User: A proline sits just past the end of a strand on this target, a cyclase from Pseudomonadota, and a minibinder is modelled against it.

Target sequence: MPQVSKSVLLPYSPAQMYALVEGIESYPEFLPWCAASRVHRRTEAETEATIELAFKGVRQSFTTVNANQAPTEIRLALKDGPFSRLQGQWRFIALGDAGCKVSFELQYDFASRAVAALIGSAFEKITATLLDAFVTRADSVYGSAA

Starting binder: MEFRFNPRVRYYYRKLARLARKRNIDDKYLLPFVLRDFRRNYPGDSTEEDANEALVKILKKFIKLLKEEDQ

A model of the two together, with the target as the first chain:
């Protein structure tokens, strides 16, 4: 069972939500815990990027290699970071023409008990609120303010 | 718009929410999702009666779509 498993129904297309998640360069603009992002290379099928976390006194970086299947799926695999294991996936499933189901799953273990004690609470909060941040961003980018 | 007090709208919304929960869908954004679809499809003037009828149709649509989704 993944340690994080969240889904929501949103009034945006799979392509719209995929673009937000794939657009890693924009993460510092709307993820309060994301101090910086850097994309090292990108093809249609793959993105390698480093994310810098700065949240509740925690400063850590990790690098993933993401396997992309536009517009339905992005799979995350750890390349480097304070984890012994990290893997996850985003899925974007159309709901007719009304929107999509956005799902996020993540499994991870920290590199040591010391790392878990240092960053575990902050990382748990980050992952628990991650999908909410993307909903807010989607409303800002694609929604009409009403 | 007073869908929370209309018995038919409330019935179908609760049914949709129960189905979403069974499918491990966080229902925090479910009402905004339904209302956004309503505003997109019924953007003109709506009487309370017309709005409630439209909301029931939308809720039935999403119940059907979630039942058809392979999870």

How do they meet?

Expert: A binder loop pairs with the target strand around S7, while two helices cover target L9, P11, L95 and A98. All structures and binding effects here are computed, not measured. Each mutant is compared with the working design, the best so far.

User: Binder L30 grazes target L9, and E69 forms a salt bridge with target K101. How do L30→I and E69→K alter recognition?

Expert: Predicted recognition worsens sharply, and no reliable complex emerges. Setting lysine against lysine may turn attraction into repulsion.

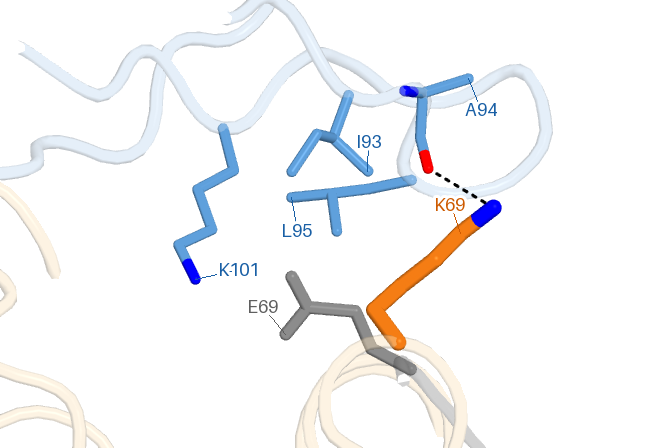
E69→K near target L95 and K101, with old side chains gray, new ones orange and target residues blue. Here and below, any dashes link polar atoms that lie close in one sampled model; the description keeps to bonds found in a majority of the models.

User: Binder N24 hydrogen-bonds to target S5, and I25 rests on target S7, V8, L9 and K101. Suppose N24→L and I25→N were introduced?

Expert: Binding is expected to weaken greatly, with no dependable pose. Swapping polar and greasy side chains probably spoils both roles.

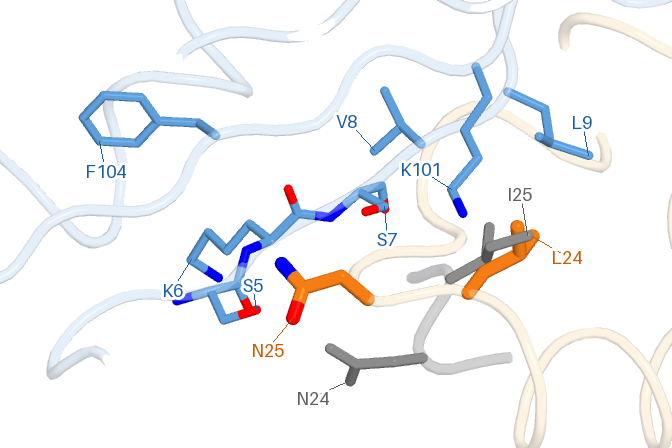
N24→L and I25→N overlaid near target S5, S7, V8 and L9.

User: Binder F33 covers target L9, L10, P11 and A98. Explain what F33→M does alongside N24→Y and I25→L in that loop.

Expert: They severely impair predicted binding, leaving the placement uncertain. Three contact residues change shape together, so none can be singled out.

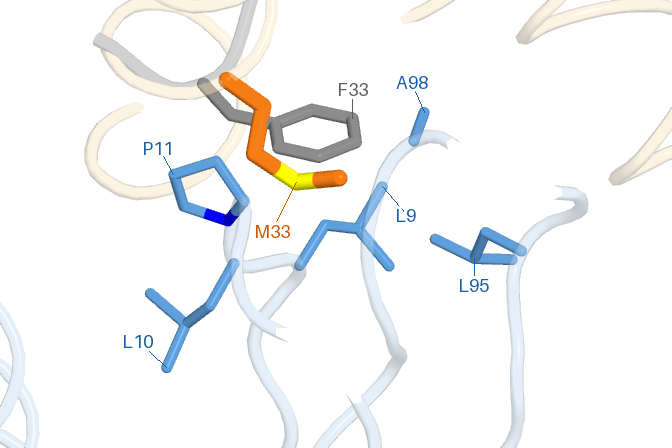
F33→M overlaid near target L9, L10 and P11.

User: Binder R39 has no lasting target contact, and L66 touches target L9. With R39→L and L66→P, would this be a poorer binder?

Expert: Yes, a far poorer one in the prediction, without a convincing pose. Proline lacks a backbone NH and may disrupt the third helix.

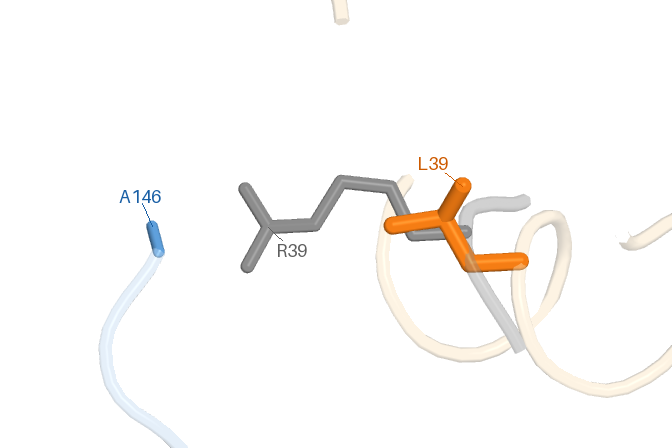
R39→L near target A146.

User: True or false: N24→G, F33→V and E69→P, changing the contacts with target S5, the L9 patch and K101, would outperform the working design.

Expert: False, the mutant is predicted to underperform badly and has no credible pose. Losing an amide, a ring and a charge plausibly removes too much.

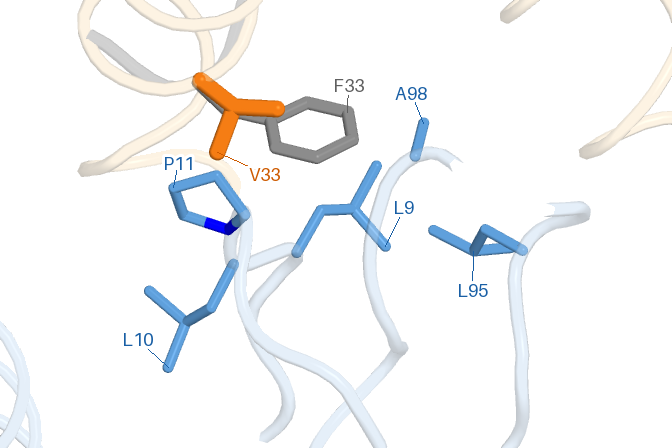
F33→V overlaid near target L9, L10 and P11.

User: Binder R40 hydrogen-bonds to the backbone of target P11. How does R40→Y alter recognition, with I25→F and F33→V at the contacts around target L9?

Expert: Computed recognition worsens greatly, with no settled arrangement. Phenylalanine may crowd the strand while valine leaves a gap.

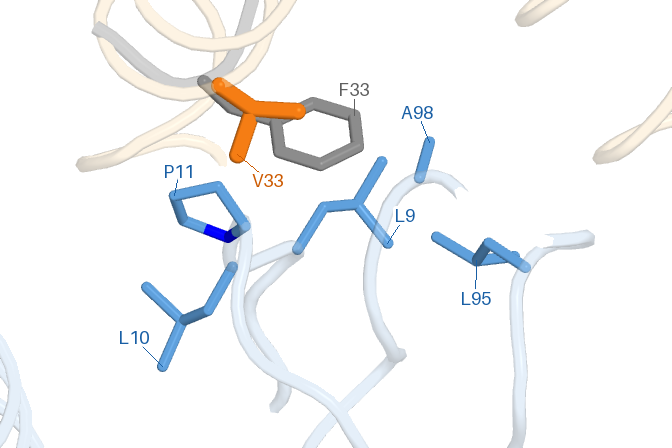
F33→V overlaid near target L9, P11 and A98.

User: Binder R36 touches target P11 and hydrogen-bonds to target Y12, while E69 pairs with K101. Suppose R36→K and E69→D were introduced?

Expert: Binding is predicted to improve, and both enter the working design. K36 still touches P11 but loses the Y12 bond; D69 keeps the salt bridge and meets target I93. Shorter side chains of the same charge may fit more neatly.

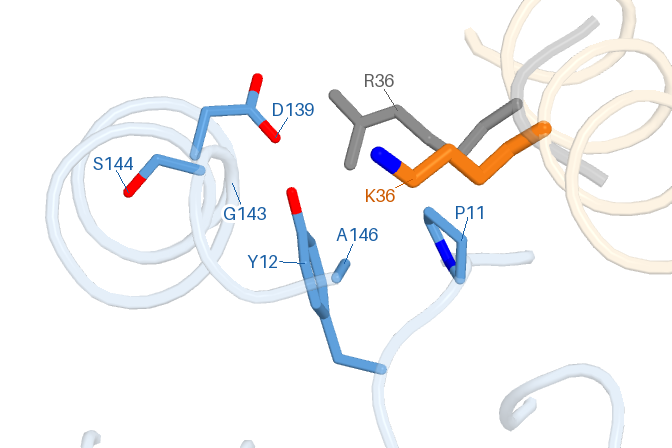
R36→K near target P11 and Y12.

User: Binder N41 has no persistent contact, F62 touches target A98, and L65 touches target L95. Explain what N41→L, F62→V and L65→K do.

Expert: They strongly impair modelled binding. The binder shifts, losing hydrogen bonds to target S5 and D132. K65 still meets L95, but L41 and V62 only brush target D97 and G96. Valine may be too small to replace the ring.

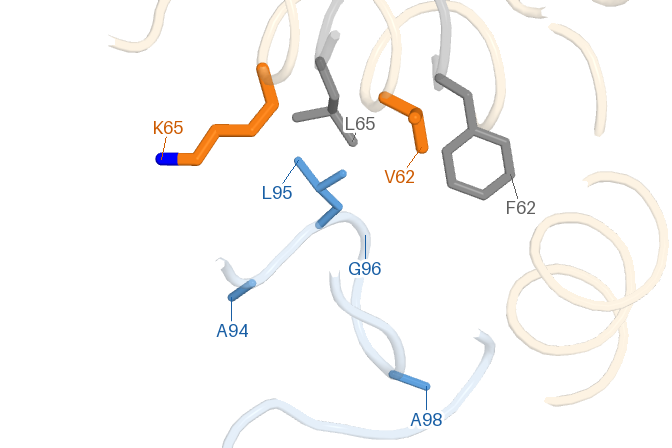
L65→K and F62→V near target L95, G96 and A98.

User: Binder R40 now bonds to the backbone of target P11 and A98, T47 has no regular contact, and L65 touches target L95. Would R40→W, T47→S and L65→K make a poorer binder?

Expert: No, a better one by prediction, and all three are carried forward. W40 lies against target D97 and A98, K65 retains L95, and S47 stays clear. Binder K36 picks up the P11 backbone bond. The broad indole may suit this loop, though its contribution is not isolated.

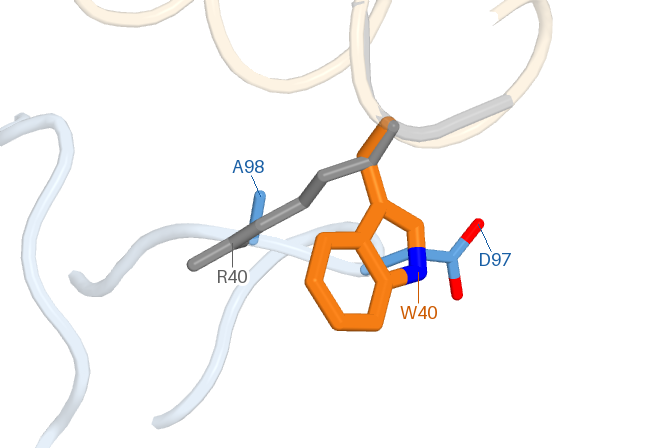
R40→W near target D97 and A98.

User: Binder F62 now rests on target L95 and G96, while D50 lacks a stable contact. True or false: D50→E with F62→V would outperform the working design.

Expert: False, it is expected to fall far behind. E50 stays off the target, and V62 merely skims target L9 and L95. Lost ring packing is the likeliest cause.

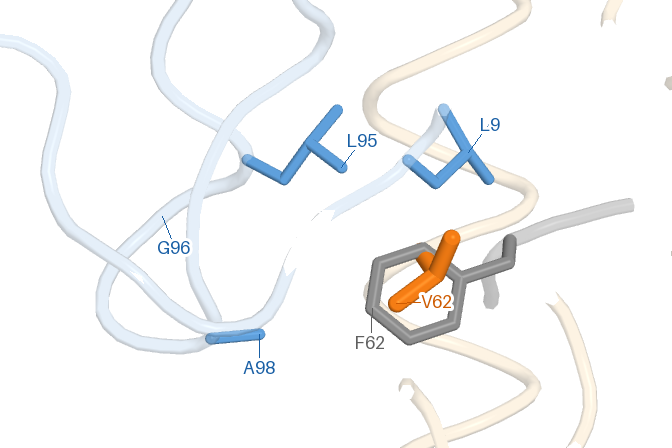
F62→V near target L9, L95 and G96.

User: Binder F38 makes no consistent contact, W40 covers target D97 and A98, and F62 covers L95 and G96. How do F38→H, W40→R and F62→V alter recognition?

Expert: Predicted recognition worsens greatly. H38 stays clear, R40 bonds to the target backbone at P11, D97 and A98, and V62 scarcely touches anything. The new hydrogen bonds apparently cannot make up for the lost aromatic packing.

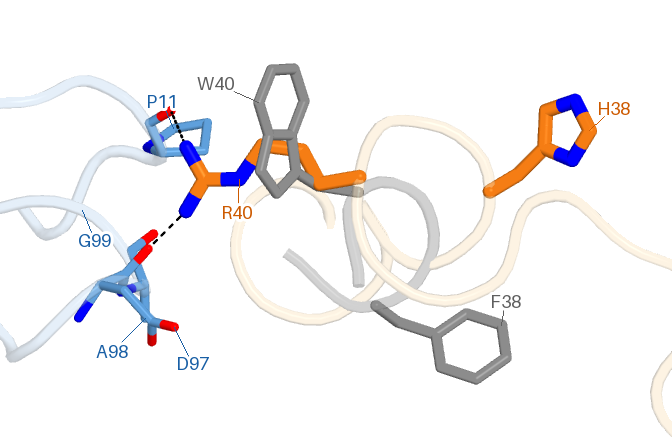
W40→R and F38→H near target P11, D97 and A98.

User: Binder N41 now hydrogen-bonds to target D97, beside W40. Suppose W40→R and N41→L were introduced?

Expert: Binding would weaken, the prediction says. R40 touches D97 and target A98, but L41 only grazes D97, and binder K61 loses its salt bridge to it. That carboxylate probably prefers polar partners.

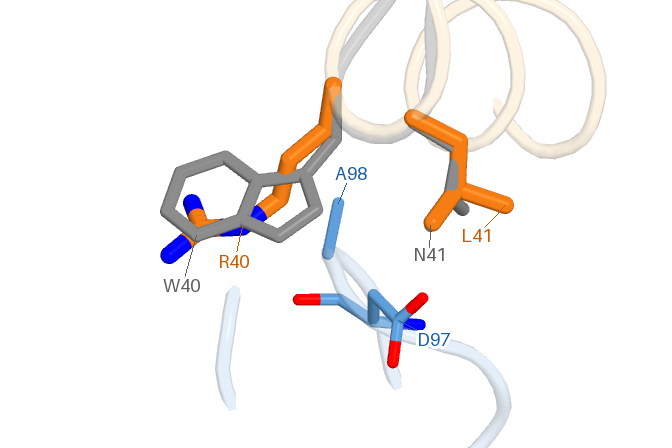
W40→R and N41→L near target D97 and A98.

User: Binder Y13 has no sustained target contact. Explain what Y13→L does with W40→R at the D97 loop.

Expert: They heavily impair computed binding, and no trustworthy pose results. Y13 might support the binder's own fold, but the interface contacts do not explain so large a drop.

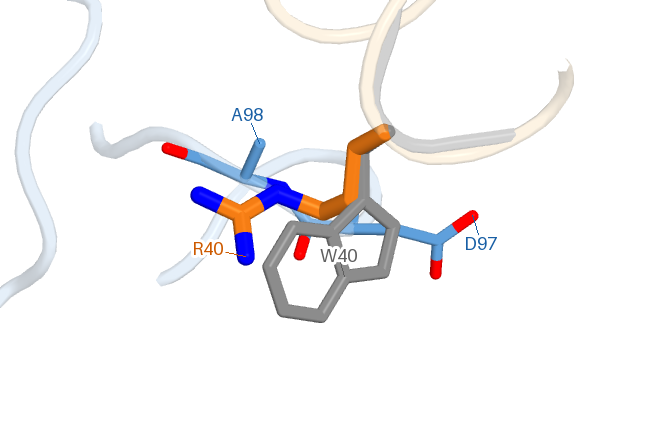
W40→R overlaid near target D97 and A98.

User: Binder D37 bonds to the backbone of target D97 despite their like charges, and N41 also bonds to D97. Would D37→A and N41→L make a poorer binder?

Expert: Yes, a much poorer one as modelled. A37 just brushes target A98, L41 loses contact, and binder K36 and K61 lose their polar links. Removing the repulsion seemingly does not repay dismantling this network.

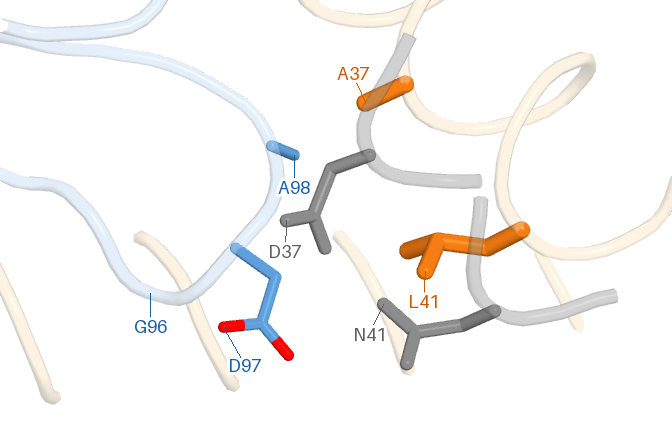
D37→A and N41→L near target G96, D97 and A98.

User: Binder R21 has no firm contact, and N24 bonds to the backbone of target S5. True or false: R21→K with N24→D would outperform the working design.

Expert: False, it is predicted to underperform by far, with no reliable placement. Aspartate lacks the amide donor that may secure this end of the strand.

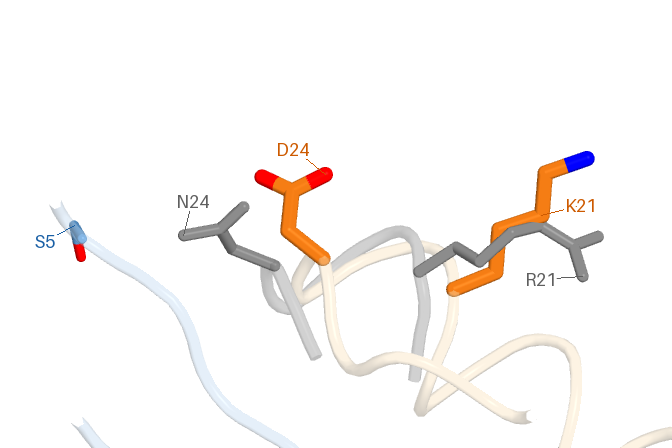
N24→D and R21→K near target S5.

User: Neither E2 nor R10 of the binder regularly touches the target. How do E2→S and R10→E alter recognition?

Expert: Predicted recognition is about unchanged, so the working design stays. Both remain off the interface, presumably explaining the tolerance.

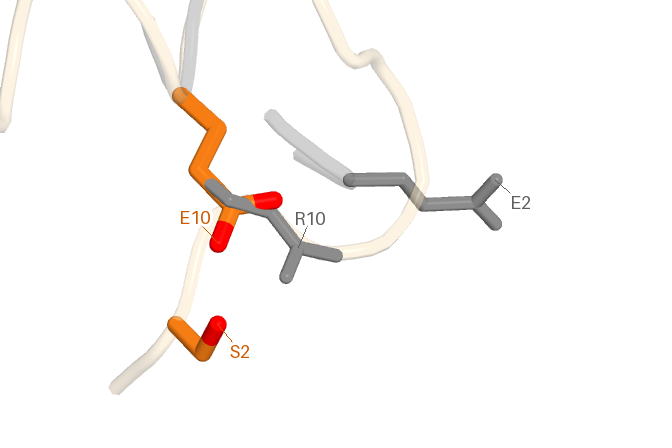
E2→S and R10→E, with no target residue close enough to draw.

User: Suppose R10→E were introduced with W40→R and N41→L, which replace two contacts with target D97?

Expert: Binding is expected to weaken greatly, with no convincing complex. The pair at 40 and 41 cost less alone, and R10→E was tolerated with E2→S; the contacts do not explain the extra loss.

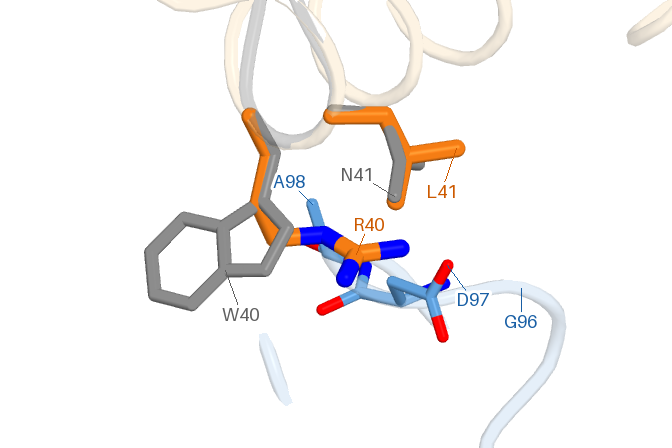
W40→R and N41→L overlaid near target G96, D97 and A98.

User: Binder F33 now covers target L9, L10, L95 and G99, and N41 bonds to target D97. Explain what F33→L and N41→H do.

Expert: They impair predicted binding. L33 keeps those contacts and adds target P11, and H41 still bonds to D97. However, binder K28 and Y29 lose their links to target D132, suggesting that local changes can unsettle the other side of the interface.

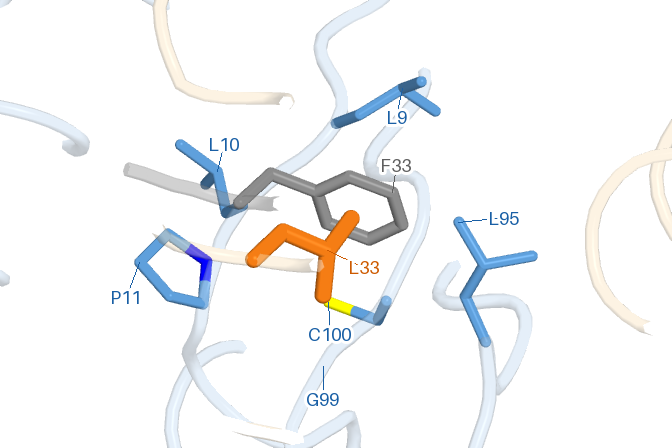
F33→L near target L9, L10, P11 and L95.

User: Which design is best overall?

Expert: The one carrying R36→K, R40→W, T47→S, L65→K and E69→D, with far better predicted binding than the start and a confidently modelled interface.

Final sequence: MEFRFNPRVRYYYRKLARLARKRNIDDKYLLPFVLKDFRWNYPGDSSEEDANEALVKILKKFIKKLKEDDQ

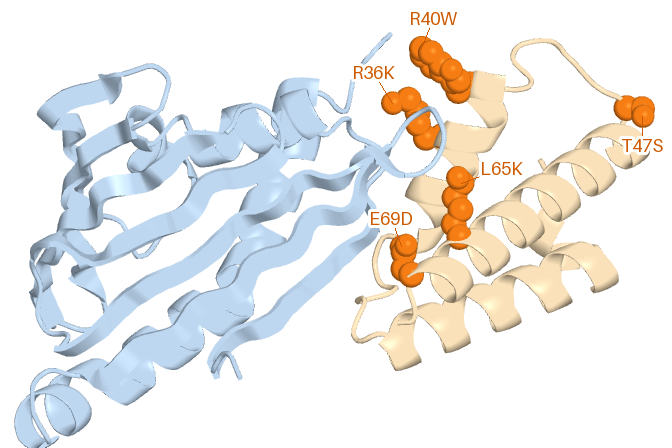
The final complex, with the target pale blue, the binder pale orange and changed side chains as orange spheres.

User: What does this target want from a binder?

Expert: The predictions favor a loop fitted to the target strand: an amide at binder 24 for S5, isoleucine at 25 against V8 and L9, and backbone pairing from 26 to S7. Binder K28 and Y29 supply a charge and a hydroxyl for target D132.

They favor aromatic rings at binder 33, 40 and 62, covering target L9, L10 and the stretch from L95 to G99. Binder lysines at 36 and 65 meet target P11 and L95, while D37, N41 and K61 give target D97 polar partners.

They disfavor valine at binder 33 or 62, leucine at 41, replacing N24, and proline or lysine at 69, as well as proline at 66. Every mutation came with others, so these preferences remain inferences.